Interviewer: What chemical problem does this site on the fibrinogen C-terminal domain of human fibroleukin pose?

Designer: It is built mostly of loops, where aromatic rings, charged side chains and backbone groups lie close together. A helical minibinder has to cover the greasy parts without stranding polar groups away from water. Every structure and binding effect discussed here is predicted by computation, and none is measured.

Interviewer: The target sequence is: PVQHLIYKDCSDYYAIGKRSSETYRVTPDPKNSSFEVYCDMETMGGGWTVLQARLDGSTNFTRTWQDYKAGFGNLRREFWLGNDKIHLLTKSKEMILRIDLEDFNGVELYALYDQFYVANEFLKYRLHVGNYNGTAGDALRFNKHYNHDLKFFTTPDKDNDRYPSGNCGLYYSSGWWFDACLSANLNGKYYHQKYRGVRNGIFWGTWPGVSEAHPGGYKSSFKEAKMMIRPKH

The starting binder, 63 residues long, is: SILKELLEVLLVLILKVDPLVAKAKYEKSENAEFIFEILEKIEEIYDIVFKEYKKEIEREERQ

What does F50Y do, in the binder's second helix?

Designer: The modelled interface improves slightly. Binder Phe50 rests against target Gly209 and Glu212. Tyrosine keeps that packing and adds a hydrogen bond to the Gly209 backbone, which plausibly explains the small gain. This candidate becomes the running best.

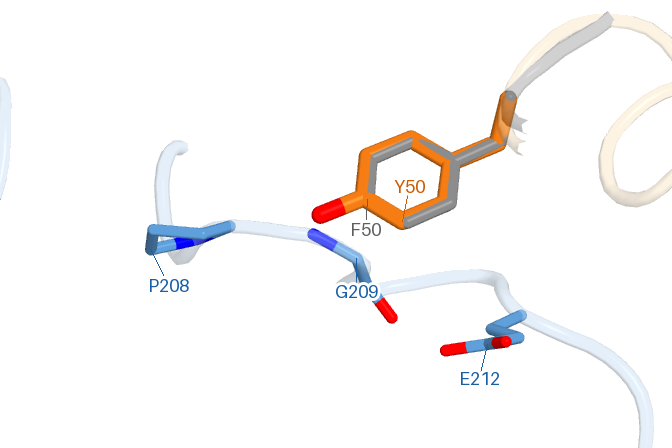
F50Y beside target Pro208, Gly209 and Glu212, with the old side chain gray, the new one orange and target residues blue. Each close-up shows one of several predicted models, with close polar atoms joined by dashes; the text counts only contacts that most of the models share.

Interviewer: Building on that, what about E40Q+Y50D+K54I?

Designer: The modelled interface deteriorates, so the edits are dropped. Binder Gln40 trades a salt bridge with target Arg196 for a hydrogen bond to the Gly216 backbone. Binder Asp50 loses the tyrosine's contacts, and position 54 has no lasting contact either way. Losing the ring is a plausible cost, but no edit is isolated here.

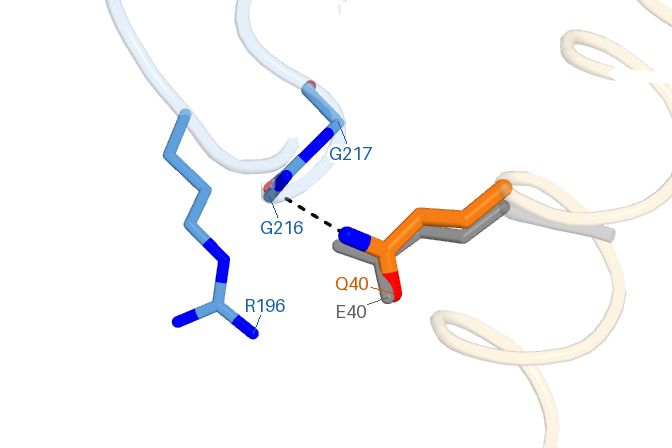
E40Q beside target Arg196, Gly216 and Gly217.

Interviewer: And P19K, in the first helix?

Designer: The modelled interface holds level. Binder Pro19 sits against target Tyr163, Tyr172 and Cys181. Lysine still reaches them and hydrogen-bonds to the target's Ala180 backbone, but binder Leu15 loses its backbone bond to target Tyr146, and binder Asp18 its salt bridge with target Arg199. Gains and losses may cancel, and a tie leaves the running best in place.

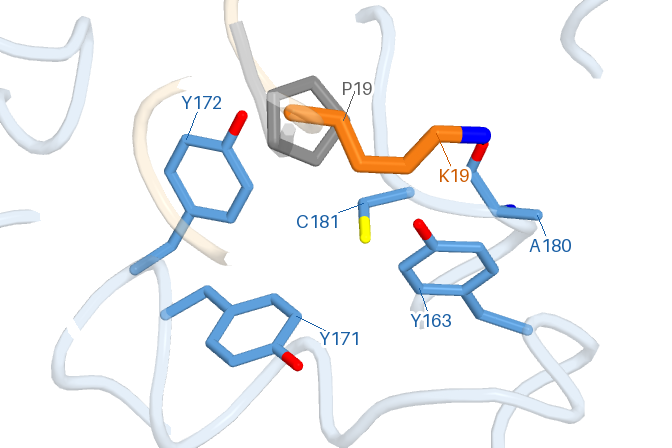
P19K among target Tyr163, Tyr171, Tyr172, Ala180 and Cys181.

Interviewer: What happens with Y26V?

Designer: The modelled interface is about the same. In the first helix, binder Tyr26 lies against target Leu170 and Tyr171, whereas the smaller valine reaches only Tyr171. The large ring appears dispensable, though the edit is not kept.

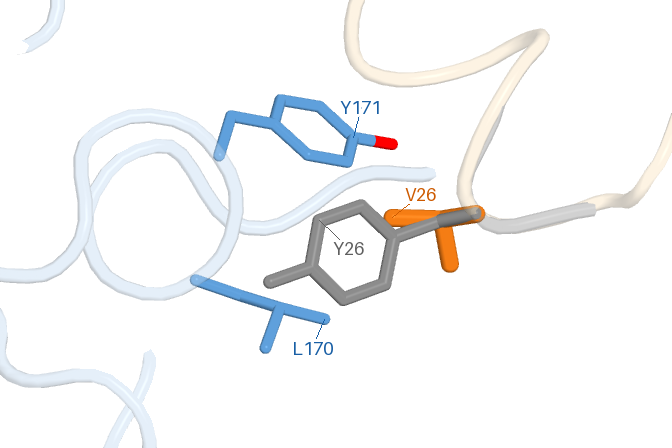
Y26V next to target Leu170 and Tyr171.

Interviewer: I14D puts a charge on that helix. How does it fare?

Designer: It leaves the modelled interface essentially unchanged. Binder Ile14 only grazes target Arg199 and Ser211. Aspartate forms a salt bridge with Arg199, but binder Asp18 loses its own. The arginine seems simply to change partners, so Ile14 stays.

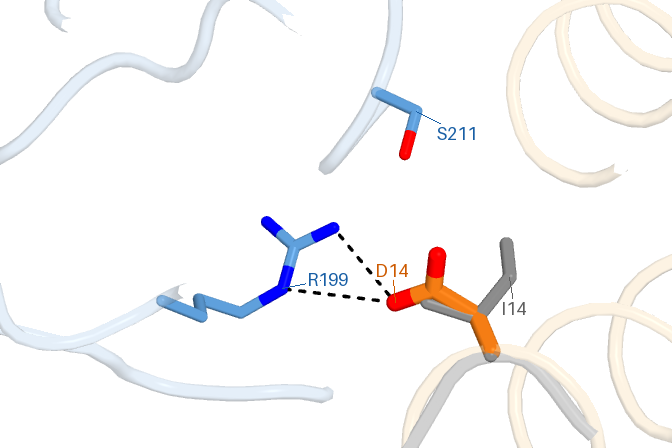
I14D near target Arg199 and Ser211.

Interviewer: What about Y26V+F36E?

Designer: Again the modelled interface holds steady. Binder Val26 keeps target Tyr171 but not Leu170. In the second helix, binder Phe36 lies against target Arg196 and Gly197, while glutamate merely brushes Gly197. Salt bridges from binder Glu40 to target Arg196 and from binder Glu43 to target Lys219 also vanish, suggesting that neither is essential.

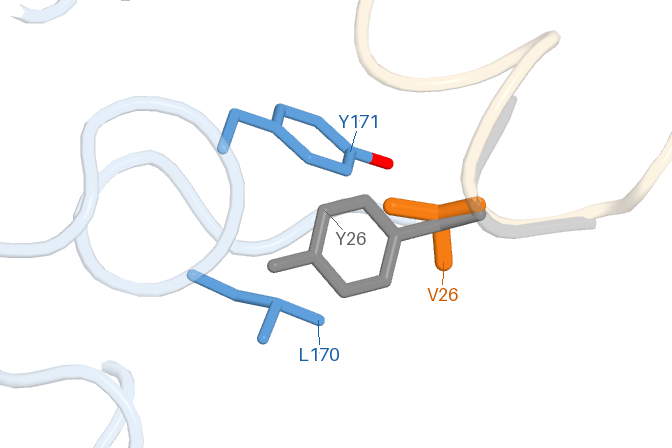
Y26V with target Leu170 and Tyr171.

Interviewer: And E44V, on the second helix?

Designer: The modelled interface shows no real change. Valine settles against target Ala213, which binder Glu44 hardly reaches. Elsewhere, binder Pro19 slips off target Cys181, and binder Lys23 loses a hydrogen bond to the target's Ser165 backbone. The small hydrophobic contact apparently brings no net benefit.

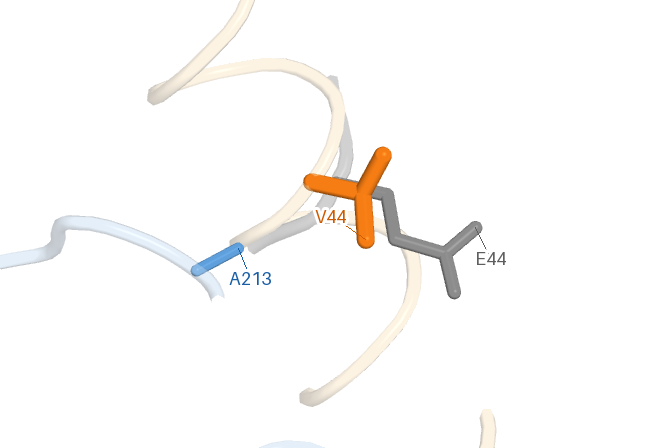
E44V beside target Ala213.

Interviewer: How does V12T+E40Q compare?

Designer: The modelled interface stays much as it is. In the first helix, binder Thr12 keeps valine's packing against target His145 and adds a hydrogen bond to Asn143. Binder Gln40 gives up the salt bridge to target Arg196 and bonds to the Gly217 backbone. New hydrogen bonds need not pay, perhaps because they replace bonds to water.

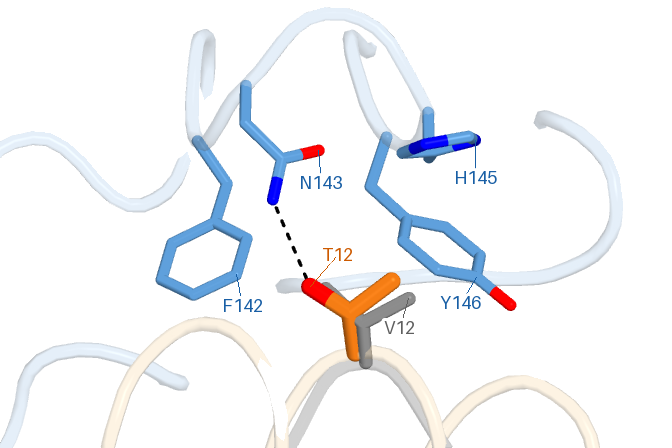
V12T among target Phe142, Asn143, His145 and Tyr146.

Interviewer: What comes of I14T+D18F+D47I?

Designer: The modelled interface deteriorates sharply, and the binder can no longer be placed reliably. In the running best, binder Asp18 hydrogen-bonds to target Tyr172 and the Arg199 backbone, and pairs with that arginine's charge. A phenylalanine side chain can do none of this. Binder Ile14 is peripheral, and binder Asp47 touches target Ala213 near the like-charged Glu212. I suspect the loss of Asp18 most, although the edits cannot be separated. All are discarded.

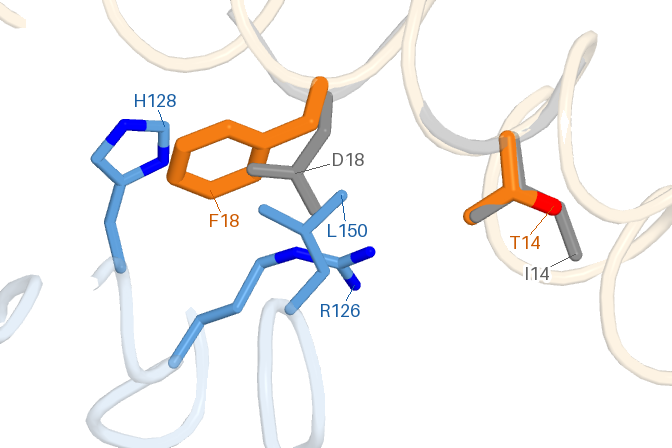
D18F and I14T, with the earlier binder overlaid on the candidate's pose, and target Arg126, His128 and Leu150.

Interviewer: And V12L+F36Q?

Designer: The modelled interface neither gains nor loses. Binder Leu12 moves from target His145 to Phe142 and Tyr146, reasonable company for a longer hydrophobic side chain. Binder Gln36 loses the phenylalanine's hold on target Arg196 and Gly197. Either both positions are tolerant or the effects offset each other.

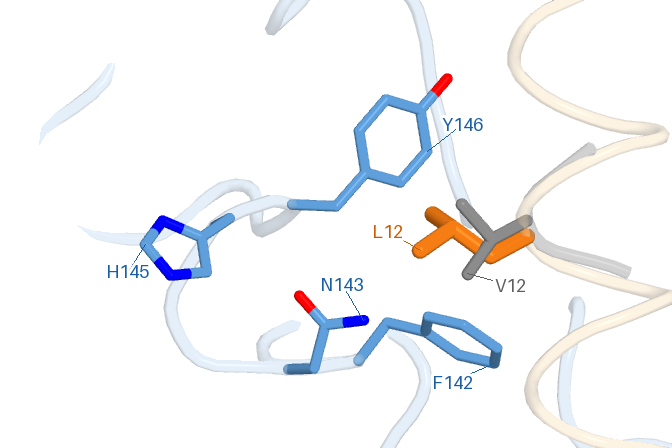
V12L among target Phe142, Asn143, His145 and Tyr146.

Interviewer: What about V12N+F36L+E43L?

Designer: With these, the modelled interface deteriorates, and the running best stands. Binder Asn12 bonds to target Asn143 but leaves His145, and binder Leu36 retains only target Gly197. Binder Leu43 touches target Lys219, where glutamate makes salt bridges with both Lys219 and Arg199. Since other candidates tolerate changes at positions 12 and 36, removing that acid is the likeliest cause, though unproven.

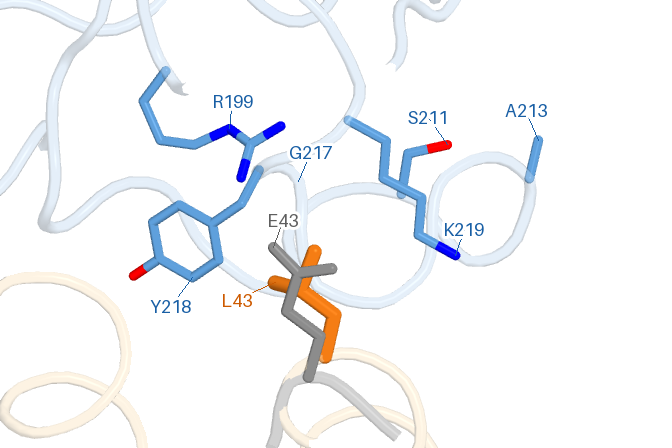
E43L with nearby target residues, including Arg199, Tyr218 and Lys219.

Interviewer: How does V21L+Y46F+Y50S turn out?

Designer: The modelled interface deteriorates, so none is kept. In the first helix, binder Leu21 touches target Gly197 as well as Val198. Binder Phe46 stays against target Ser211. Binder Ser50 hydrogen-bonds to that serine but abandons target Gly209 and Glu212. As with Y50D, a setback accompanies the loss of this ring, though other edits come along in both cases.

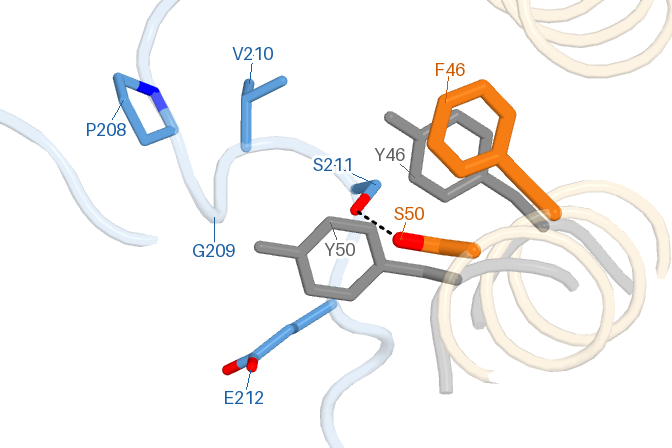
Y50S and Y46F along target Pro208, Gly209, Val210, Ser211 and Glu212.

Interviewer: And V12Y+F36D?

Designer: The modelled interface comes out about even. Binder Tyr12, like leucine there, exchanges target His145 for Phe142 and Tyr146. Binder Asp36 makes no lasting contact, even with target Arg196, which the phenylalanine touches. An acid placed near an arginine does not guarantee a salt bridge.

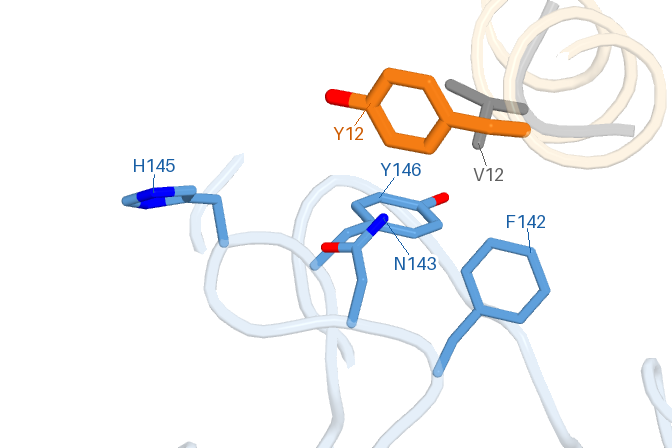
V12Y among target Phe142, Asn143, His145 and Tyr146.

Interviewer: What does L11F+P19L do in the first helix?

Designer: The modelled interface improves, and both edits join F50Y in the running best. Binder Phe11 keeps target Phe142 and Val210 and also reaches Ser211. Binder Leu19 keeps target Tyr163 and Cys181, adds Tyr171, and makes a backbone hydrogen bond to Tyr172. Binder Lys23 also gains a bond to target Tyr163, while binder Leu15 loses its bond to target Tyr146.

Larger hydrophobic groups may fill these aromatic surroundings better, and replacing proline frees a backbone NH. Yet P19K also bonds to Tyr172 without benefit, so that bond alone seems insufficient, and neither edit can take sole credit.

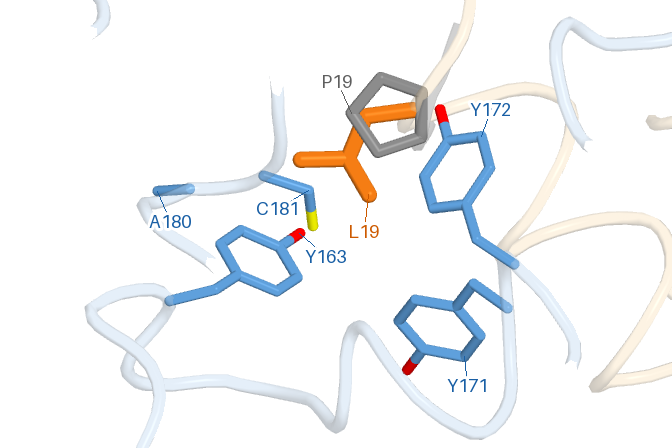
P19L among target Tyr163, Tyr171, Tyr172, Ala180 and Cys181.

Interviewer: On that background, what about E8Q+V21T+Y26V?

Designer: The modelled interface improves, and these first-helix edits are carried forward. Binder position 8 has no stable contact before or after. Binder Thr21 sits on target Val198 as valine does, and binder Val26 here retains both target Leu170 and Tyr171. The new feature is a hydrogen bond from binder Glu27 to target Tyr171. Y26V is neutral on the earlier background, and the contacts do not reveal which edit matters.

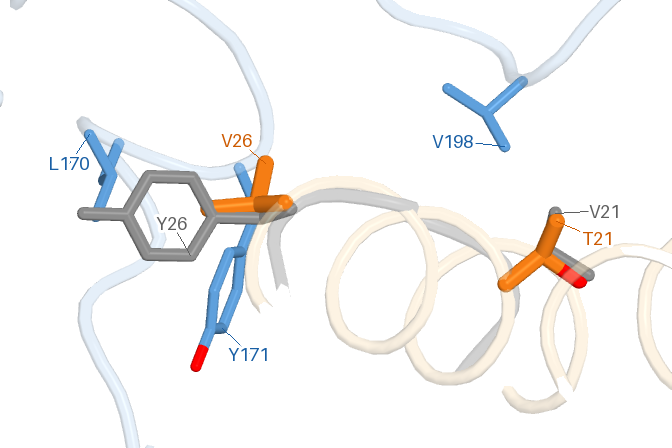
Y26V and V21T beside target Leu170, Tyr171 and Val198.

Interviewer: And V12T+T21V+E37K?

Designer: The modelled interface probably deteriorates, so the running best is retained. Binder Thr12 again adds a bond to target Asn143, binder Val21 stays on target Val198, and position 37, in the binder's second helix, has no steady partner either way. Binder Glu27 loses its bond to target Tyr171, and binder Tyr46 its packing against target Ser211. Those indirect losses may contribute, but the cause is unclear.

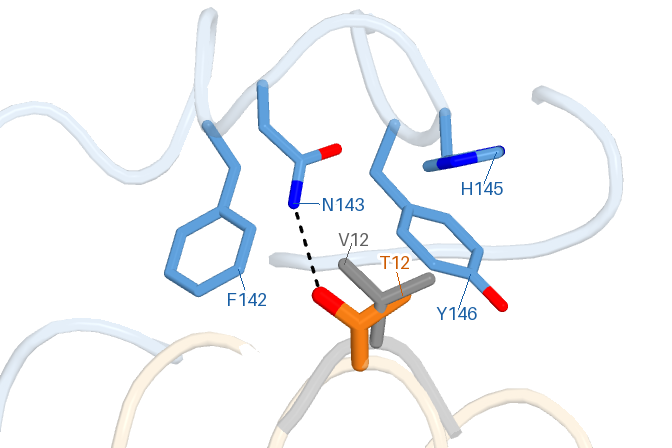
V12T with target Phe142, Asn143, His145 and Tyr146.

Interviewer: Which design is best overall?

Designer: The one carrying E8Q+L11F+P19L+V21T+Y26V+F50Y. Its modelled interface improves greatly over the start and is predicted with confidence. Its sequence is: SILKELLQVLFVLILKVDLLTAKAKVEKSENAEFIFEILEKIEEIYDIVYKEYKKEIEREERQ

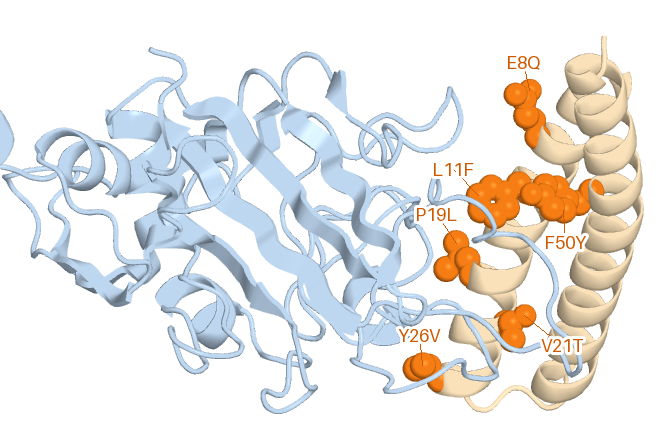
The whole final complex, with the target pale blue, the binder pale orange and side chains that differ from the start as orange spheres.

Interviewer: So what does this target want from a binder?

Designer: The predictions favor a first helix that lays hydrophobic side chains against the target's aromatic ones: binder Phe11 on target Phe142, binder Leu15 on target Tyr146 and Phe203, and binder Leu19 on target Tyr163 and Tyr171. Polar groups sit among them, with binder Asp18 bonding to target Tyr172 and Arg199, binder Lys23 to target Tyr163 and Ser165, and binder Glu27 to target Tyr171. Small side chains suffice at binder positions 21 and 26.

On the second helix, they favor an acid at position 43, facing target Arg199 and Lys219, and an aromatic ring at position 50, against target Glu212. Tyrosine has a slight edge there, although its bond to target Gly209 is absent from the final model.

Binder positions 12 and 36 accept several substitutions without evident reward. The changes to avoid, each inferred from combined edits, are a bulky hydrophobe in place of Asp18, loss of the charge at position 43, and a small polar residue at position 50.